# A minibinder against an M24 family metallopeptidase

The target was an M24 family metallopeptidase from Anaerolineae bacterium.

Target sequence: MDWGCIVDGYSSDITRTFAVGEIDAESRRMYETVKLANEQGVCASGPDVLCEAVDTAARDVIDDSGYGEYFIHRTGHGLGIEGHEPPSMMQGNTEPLRPGNLFTVEPGIYIPGKGGVRIEDDIYITETGYRCLTSFTRELITVG

Starting binder sequence: QDYDAEEELYEVEQRLMSKVIKILEEAYNKGLDEEDIVEAAEELLEESDFFGSGSVEVLFGKNGGFLFNVSLSFAVRFFVSR

Predicted structure:
Amino acid sequence: MDWGCIVDGYSSDITRTFAVGEIDAESRRMYETVKLANEQGVCASGPDVLCEAVDTAARDVIDDSGYGEYFIHRTGHGLGIEGHEPPSMMQGNTEPLRPGNLFTVEPGIYIPGKGGVRIEDDIYITETGYRCLTSFTRELITVG
Amino acid sequence: QDYDAEEELYEVEQRLMSKVIKILEEAYNKGLDEEDIVEAAEELLEESDFFGSGSVEVLFGKNGGFLFNVSLSFAVRFFVSR
Repeated sequence: MDWGCIVDGYSSDITRTFAVGEIDAESRRMYETVKLANEQGVCASGPDVLCEAVDTAARDVIDDSGYGEYFIHRTGHGLGIEGHEPPSMMQGNTEPLRPGNLFTVEPGIYIPGKGGVRIEDDIYITETGYRCLTSFTRELITVG
Repeated sequence: QDYDAEEELYEVEQRLMSKVIKILEEAYNKGLDEEDIVEAAEELLEESDFFGSGSVEVLFGKNGGFLFNVSLSFAVRFFVSR
């Protein structure tokens, strides 16, 4: 009987945005907006929270900044052995999060001809809250 | 056990992201264009010893500095398999 063997963990996703050279003030504002949206989505996560509420938390930050029309995708998706599994952090998904759920928070702003920012972290739901599994700094690293 | 998986993830993140940062820095110092920078970073990620994949995108180009998006996907062993 070997159905009890543990399958390798999950497919981890992490995205960070870097600056190369000097970027202008609007690009910095885009970055800080996405960073805050990521933080708000992560901090909204927890057991019994509706998946759409995670999306609302991140999306409200970007909407309030005036960049809402450029946040063109869901806030996140489920992670498993294959990437891009349920549950999706998006408007209309009223399923509550449960302990053991694992998903991304990855808001982004994409302005044609100007640039884009995406910051992505992996969130695991515990009995009492959440854990952010990805840990690379969210501070803007500038090269050059 | 959870600690072990998180430490493994942390080390992979730091190692791979640090390598990408070095490639971006070298390319900037050599005056390489965005396409050459993306190619160099992707080649480094392909050559790295990790179980997964990575990509680098230019999300902003032209006129001064650039924003680069680096996404990594890789298997994390012995964690959250429940």

All structures and changes in binding described here were computational predictions, and none was confirmed by measurement.

## The binder's termini and strands

The first mutant combined Y3→D, A5→Y and G61→S and was predicted to preserve affinity relative to the template, the best design so far and at this point the starting binder. In the binder's helix, Y5 gained a contact with target Y10, while D3 only grazed target R131. Position 61, in the first strand, made no lasting contact as glycine or serine. The replacements were not kept.

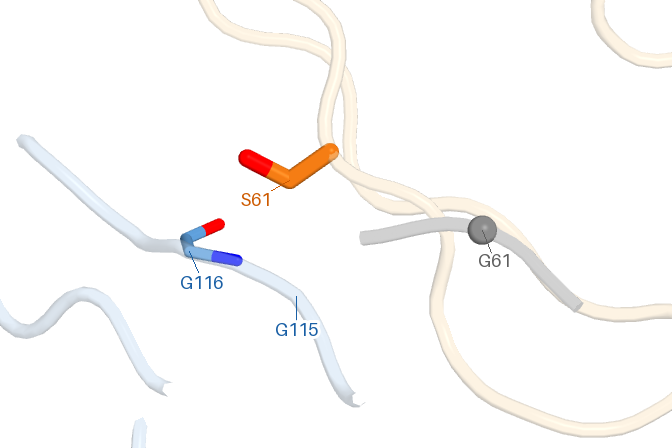
G61→S near target G115 and G116, with the old binder laid onto the new pose, the old side chain in gray, the new one in orange and target residues in blue. Only one of the repeated predictions is pictured each time, with dashes for its possible hydrogen bonds; only those that persist from model to model count as bonds in the text.

The mutant with I21→L, L67→A and L72→I seemed, in the model, to bind about as strongly as the template. Helix residue L21 lay against target F18 and I141, as isoleucine had. In the second strand, A67 was too short to do more than brush target T17, A19 and I23. I72 kept the backbone hydrogen bonding to target I14 but lost the side-chain packing. These losses were apparently tolerated, and the template stayed as it was.

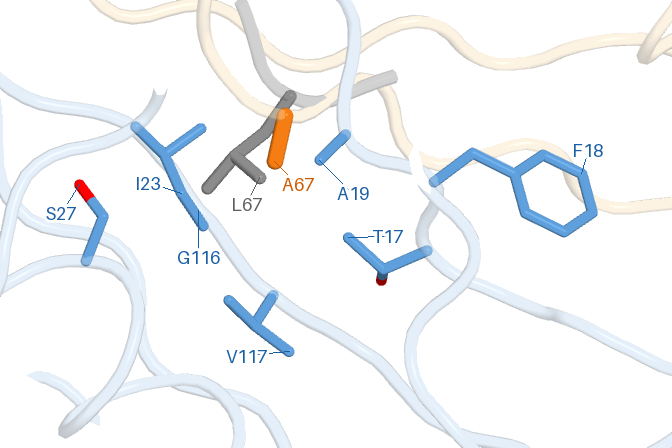
L67→A beside target T17, F18, A19, I23 and S27.

With D2→I, N69→T and R82→Q engineered into the binder, the target was expected to find it a tighter partner. At the start of the helix, D2 had hardly reached target R131, whereas I2 settled against target Y124 and L133, a surface suited to a nonpolar side chain. In the second strand, T69 turned a glancing contact into a hydrogen bond with target T17; threonine also favors strand geometry. At the C-terminus, Q82 rested on target I6, where arginine had found no stable partner. Any of these could have contributed, and all three entered the template.

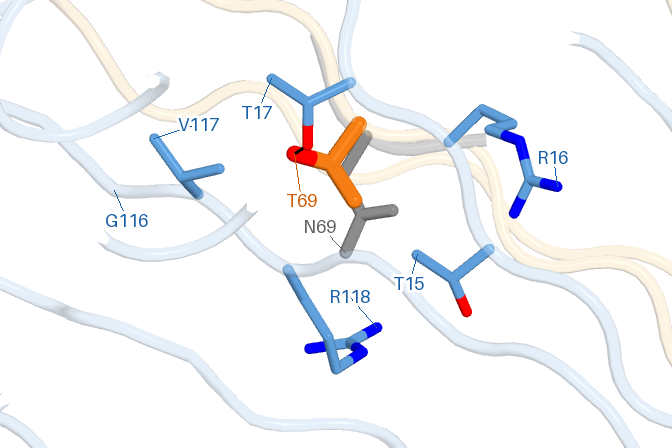
N69→T among target T15, R16, T17 and R118.

Y3→D, L16→F and L59→M together were predicted to enhance affinity over the new template. Binder Y3, which by now leaned on target R131, gave way to an aspartate that formed a salt bridge with it. In the first strand, L59 had touched target Y110 and G116, while M59 touched G115 and G116. Helix position 16 stayed clear of the target. The charge pair was a plausible source of the gain, though it was not isolated, and D3 had not formed it in the first mutant. All three replacements were carried forward.

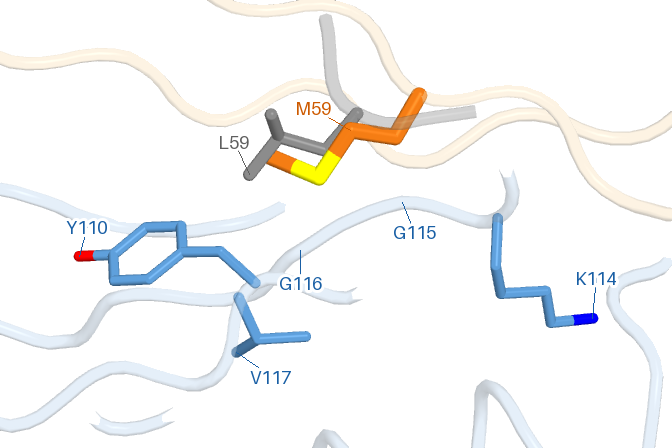
L59→M beside target Y110, K114, G115 and G116.

## The helix beside target L133 to F136

The mutant carrying E13→D, F60→P and F79→Y appeared, by prediction, to bind about as well as the template. Binder E13 had lain against target I14 and T134 and hydrogen-bonded to S135 and the backbone of S135 and F136. The shorter aspartate kept only the I14 contact. Position 60 remained marginal, and Y79 merely skimmed target C5 and V7, where phenylalanine had packed. New contacts from binder Y10 to target S135 and from M59 to target S27 and M30 may have offset the losses. Nothing was kept.

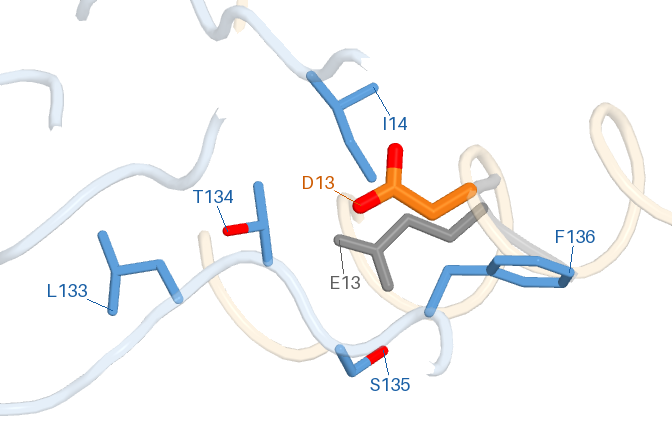
E13→D beside target I14, T134, S135 and F136.

With L9→V and F74→M, the binder was expected to be an unchanged partner for the target. The helix contact at position 9 moved from target L133 to T134. In the second strand, M74 retained the backbone pairing with target S12 but not the packing supplied by the ring. Both sites seemed able to accept another nonpolar residue, and the template was retained.

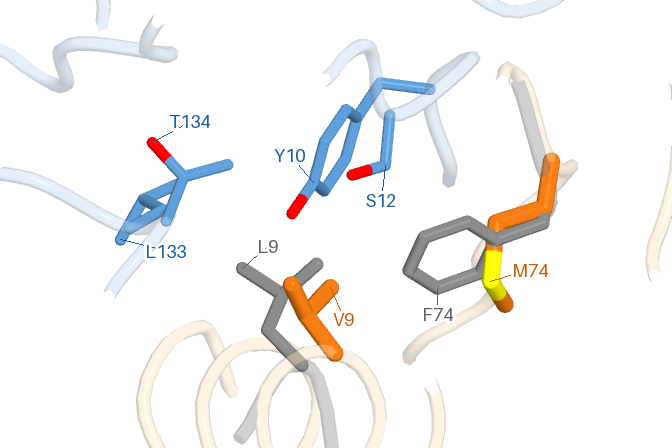
L9→V and F74→M with target Y10, S12, L133 and T134.

## The paired strand and the loop before it

G65→V with V70→Y was predicted to reduce affinity compared with the template. Binder G65 had paired its backbone with target E22; valine pressed against target G21 and E22 and lost that bonding. Y70 still paired with target R16 but no longer packed on F18. Glycine's flexibility and valine's compact shape may each have suited their places in the strand, though the effects were not separated. The mutant was dropped.

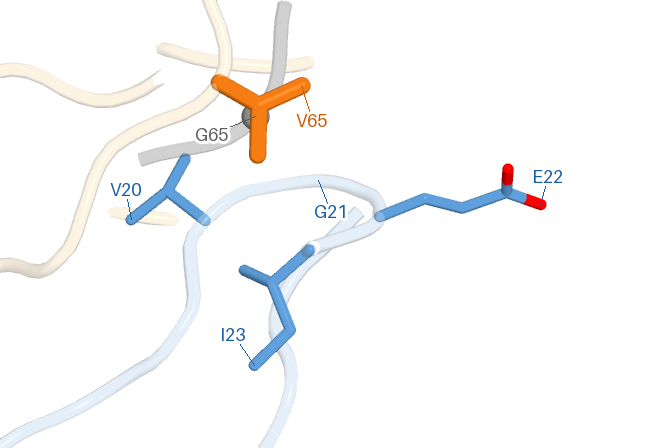
G65→V beside target V20, G21, E22 and I23.

The A5→Y, N63→A and L72→I mutant seemed, in the model, to bind less strongly than the template. Binder Y5 reached target Y10 and L133 and hydrogen-bonded to the S11 backbone, and I72 added packing on target I14. Loop residue A63 lost the faint contact of asparagine with target E22 and D24. Elsewhere, binder V70 and V76 came off target F18 and Y10, while the first strand gained backbone bonds. These mixed changes gave no clear explanation, and the replacements were discarded.

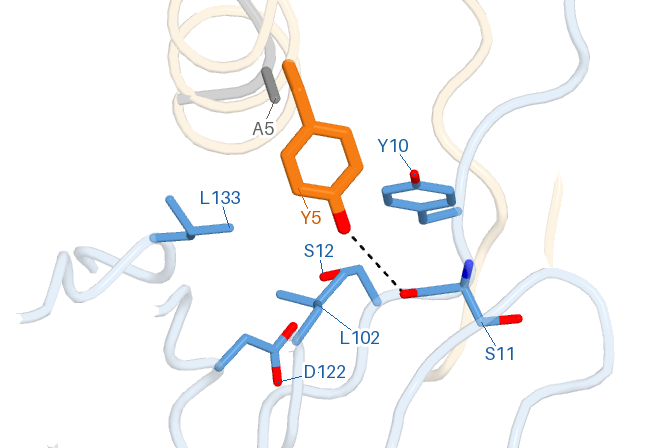
A5→Y among target Y10, S11, S12 and L133.

## The helix face toward target R131 and S135

With Y10→S, E13→L and M59→L, the target was expected to find the binder a looser partner. Binder S10 made a hydrogen bond to target S135, and L59 touched the same glycines as methionine had. L13 preserved the packing on target I14 and T134, but a hydrocarbon side chain could not replace glutamate's hydrogen bonds to S135 and F136. That loss was a possible cause, and the template stood.

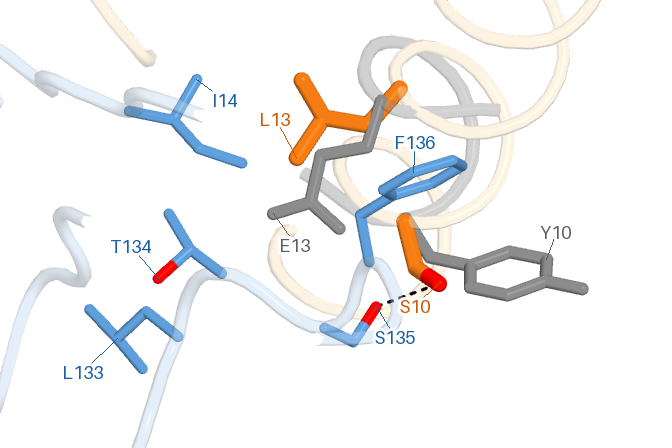
E13→L and Y10→S beside target I14, T134, S135 and F136.

E13→Y, L32→M and V76→I were predicted to lower affinity relative to the template. Binder Y13 also packed on target I14 and T134, but it hydrogen-bonded to target S12 instead of S135 and F136. Loop residue M32 added target G21 to its contact with V20, and I76 met target Y10 just as valine had. The lost bonds at position 13 were again the most visible cost. None of the three was adopted.

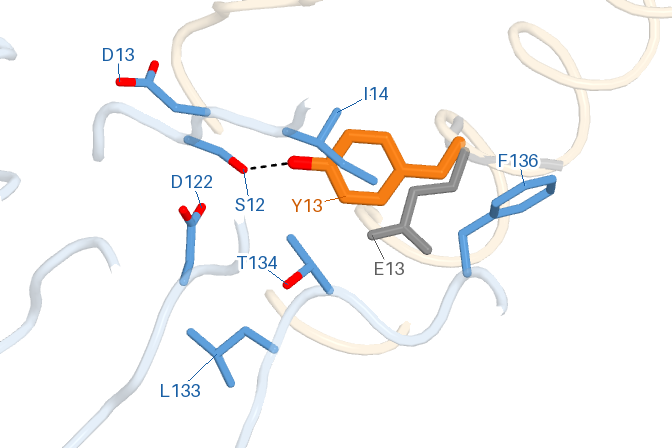
E13→Y among target S12, I14, T134 and F136.

The mutant with E6→N and N63→D appeared, by prediction, to bind more weakly than the template. Binder E6 had formed a salt bridge with target R131 and rested on L133; the shorter, neutral asparagine scarcely reached either. In the loop, D63 placed a negative charge near target D24. Both changes looked electrostatically unfavorable, so neither could be singled out, and both were left behind.

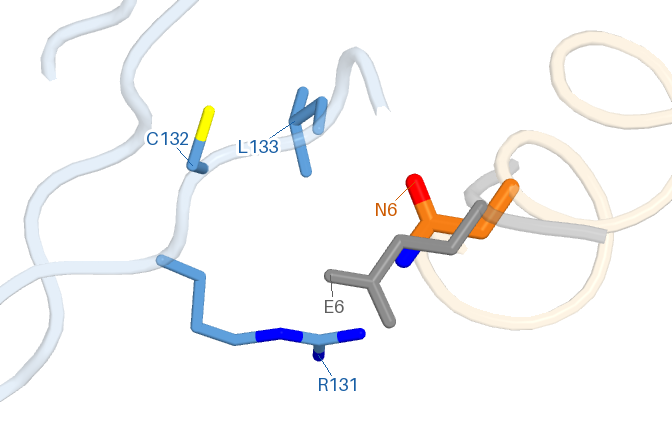
E6→N beside target R131, C132 and L133.

## The middle of the helix and the two strands

With Q14→S and F66→V, the binder was expected to be a tighter partner for the target. Helix residue Q14 had only brushed target F136, and serine made no lasting contact. V66 kept phenylalanine's backbone pairing with target V20. The new contacts arose in the first strand, where binder E57 met target Y110 and M59 reached target S27 and M30. Valine's preference for strands may have helped the binder settle, but contacts at the replaced sites did not explain the gain. This mutant became the template.

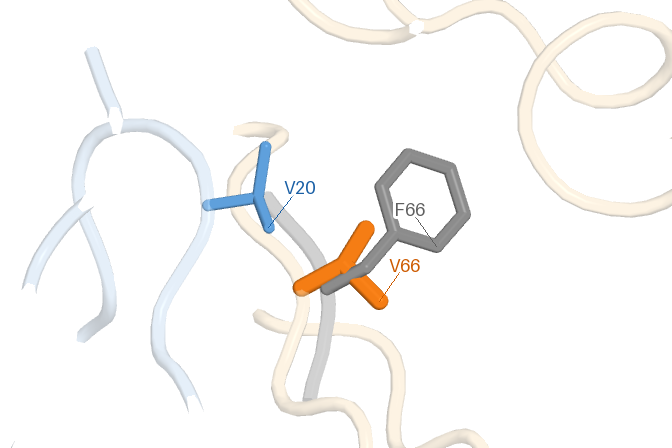
F66→V beside target V20.

Y10→K, E13→D and F79→Y were predicted to reduce affinity sharply compared with this template. Binder K10 lay against target S135, but D13 again lost the hydrogen bonds there and kept only target I14. Y79 shifted from target C5 and V7 to I6. The recently gained contacts of binder E57 and M59 also disappeared. E13→D and F79→Y had been tolerated earlier, so the cost may have depended on the template or on the accompanying replacement. The mutant was rejected.

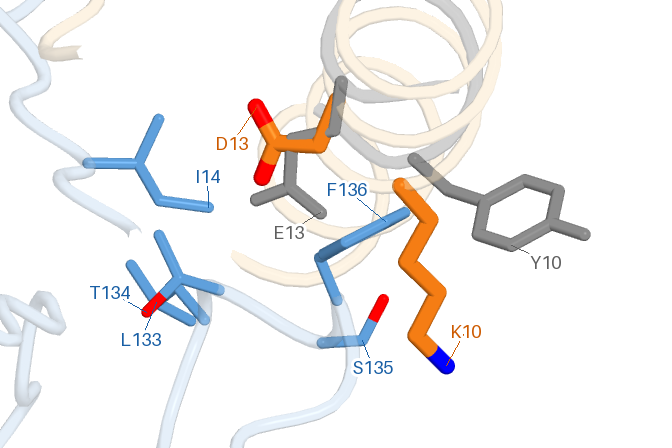
E13→D and Y10→K beside target I14, T134, S135 and F136.

The E13→D and L72→I mutant seemed, in the model, to bind far less strongly than the template. Binder D13 once more touched only target I14, while I72 kept its backbone pairing and added packing on that same residue. Binder E57 left target Y110, and M59 left target S27. The shortened acid was the likelier culprit, although each replacement had earlier appeared in a neutral mutant. The template was unchanged.

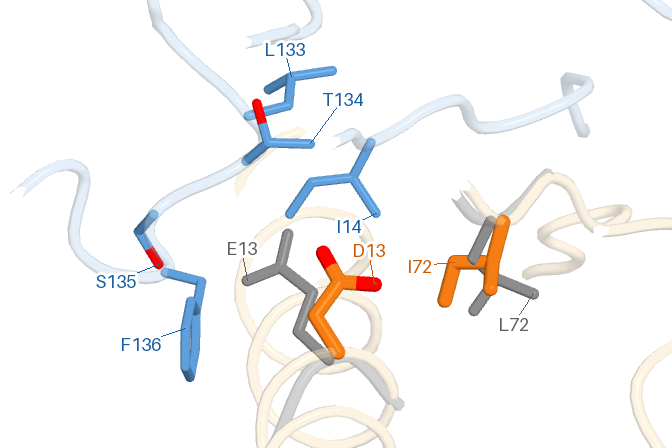
E13→D, from the mutant also carrying L72→I, beside target I14, T134, S135 and F136.

With E13→D, F68→V and L72→I, the target was expected to find the binder a much looser partner. Binder V68 preserved the backbone pairing with target F18 and the packing on target V20, and positions 13 and 72 behaved as in the preceding mutant. The recurrence suggested that this template depended on glutamate's reach, although E13→D was never tested alone. These replacements were not kept.

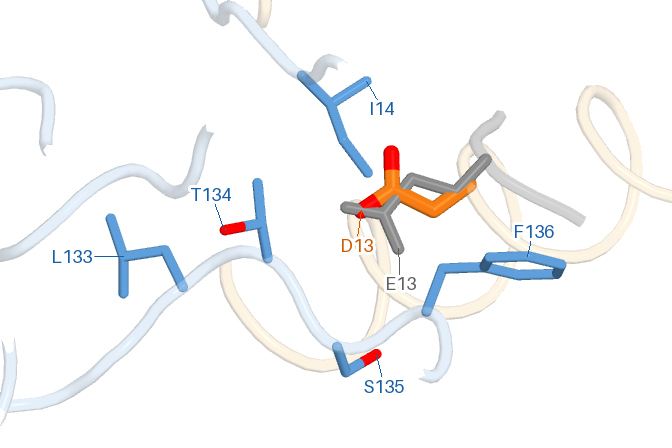
E13→D near target I14, L133, T134, S135 and F136.

V58→I, V66→I and F79→W were predicted to reduce affinity relative to the template. Binder I58 lost valine's slight contact with target K114 to G116, I66 added packing on target V20, and W79 covered target C5 and V7 as phenylalanine had. Binder E57 lost target Y110. Each side chain grew, but the contacts did not show why that should hurt. The template was retained.

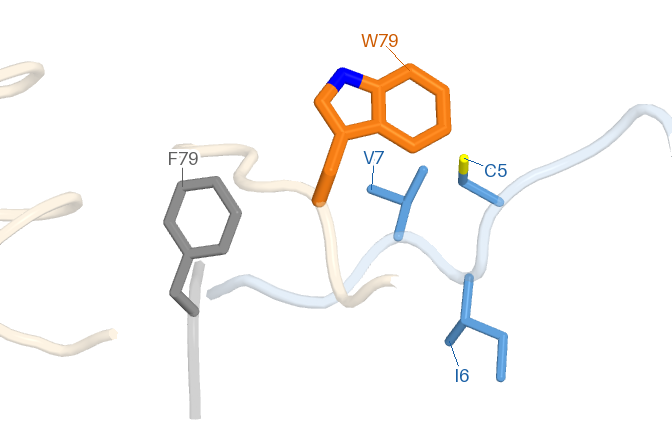
F79→W beside target C5, I6 and V7, with the old binder laid onto the new pose.

## The whole interface

The best design was the template that emerged from Q14→S and F66→V, which also carried D2→I, Y3→D, L16→F, L59→M, N69→T and R82→Q. It was predicted to bind far better than the starting binder, with a confidently modelled interface.

Final binder sequence: QIDDAEEELYEVESRFMSKVIKILEEAYNKGLDEEDIVEAAEELLEESDFFGSGSVEVMFGKNGGVLFTVSLSFAVRFFVSQ

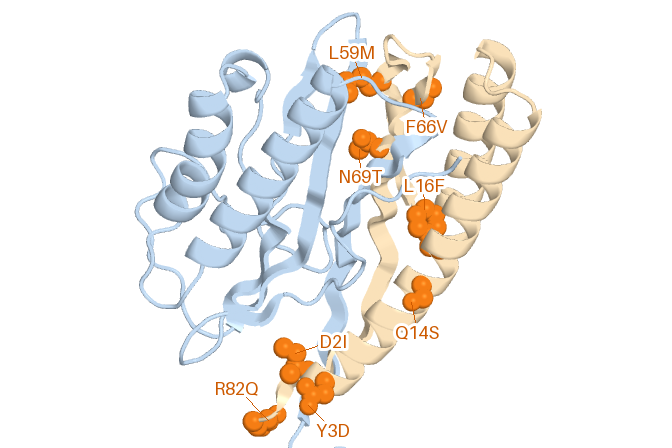
The final complex, with the target in pale blue, the binder in pale orange and side chains that differ from the start as orange spheres.

The predictions favored a binder whose second strand, from G65 to V80, paired its backbone with the target from E22 back to I6. Along that strand, the preferred design had glycine at 65, valine at 66 and 70, and phenylalanine at 79. Small hydroxyl side chains at 69, 71 and 73 bonded to target T17, T15, R118 and D13. In the first strand, binder E57 paired with target R118, and M59 reached target S27 and M30.

On the helix, the predictions favored a nonpolar residue at 2 against target Y124 and L133, acids at 3 and 6 facing target R131, and glutamate at 13 to reach S135 and F136. Binder M17, I21, L24 and Y28 covered the nonpolar surface around target F18 and V20, although of these only position 21 was varied.

Binder positions 9, 21, 67 and 74 appeared tolerant of the nonpolar alternatives tried. The changes to avoid, all judged from combined replacements, were shortening or neutralizing E6 or E13, placing an acid at 63 near target D24, and adding bulk at 65 and 70.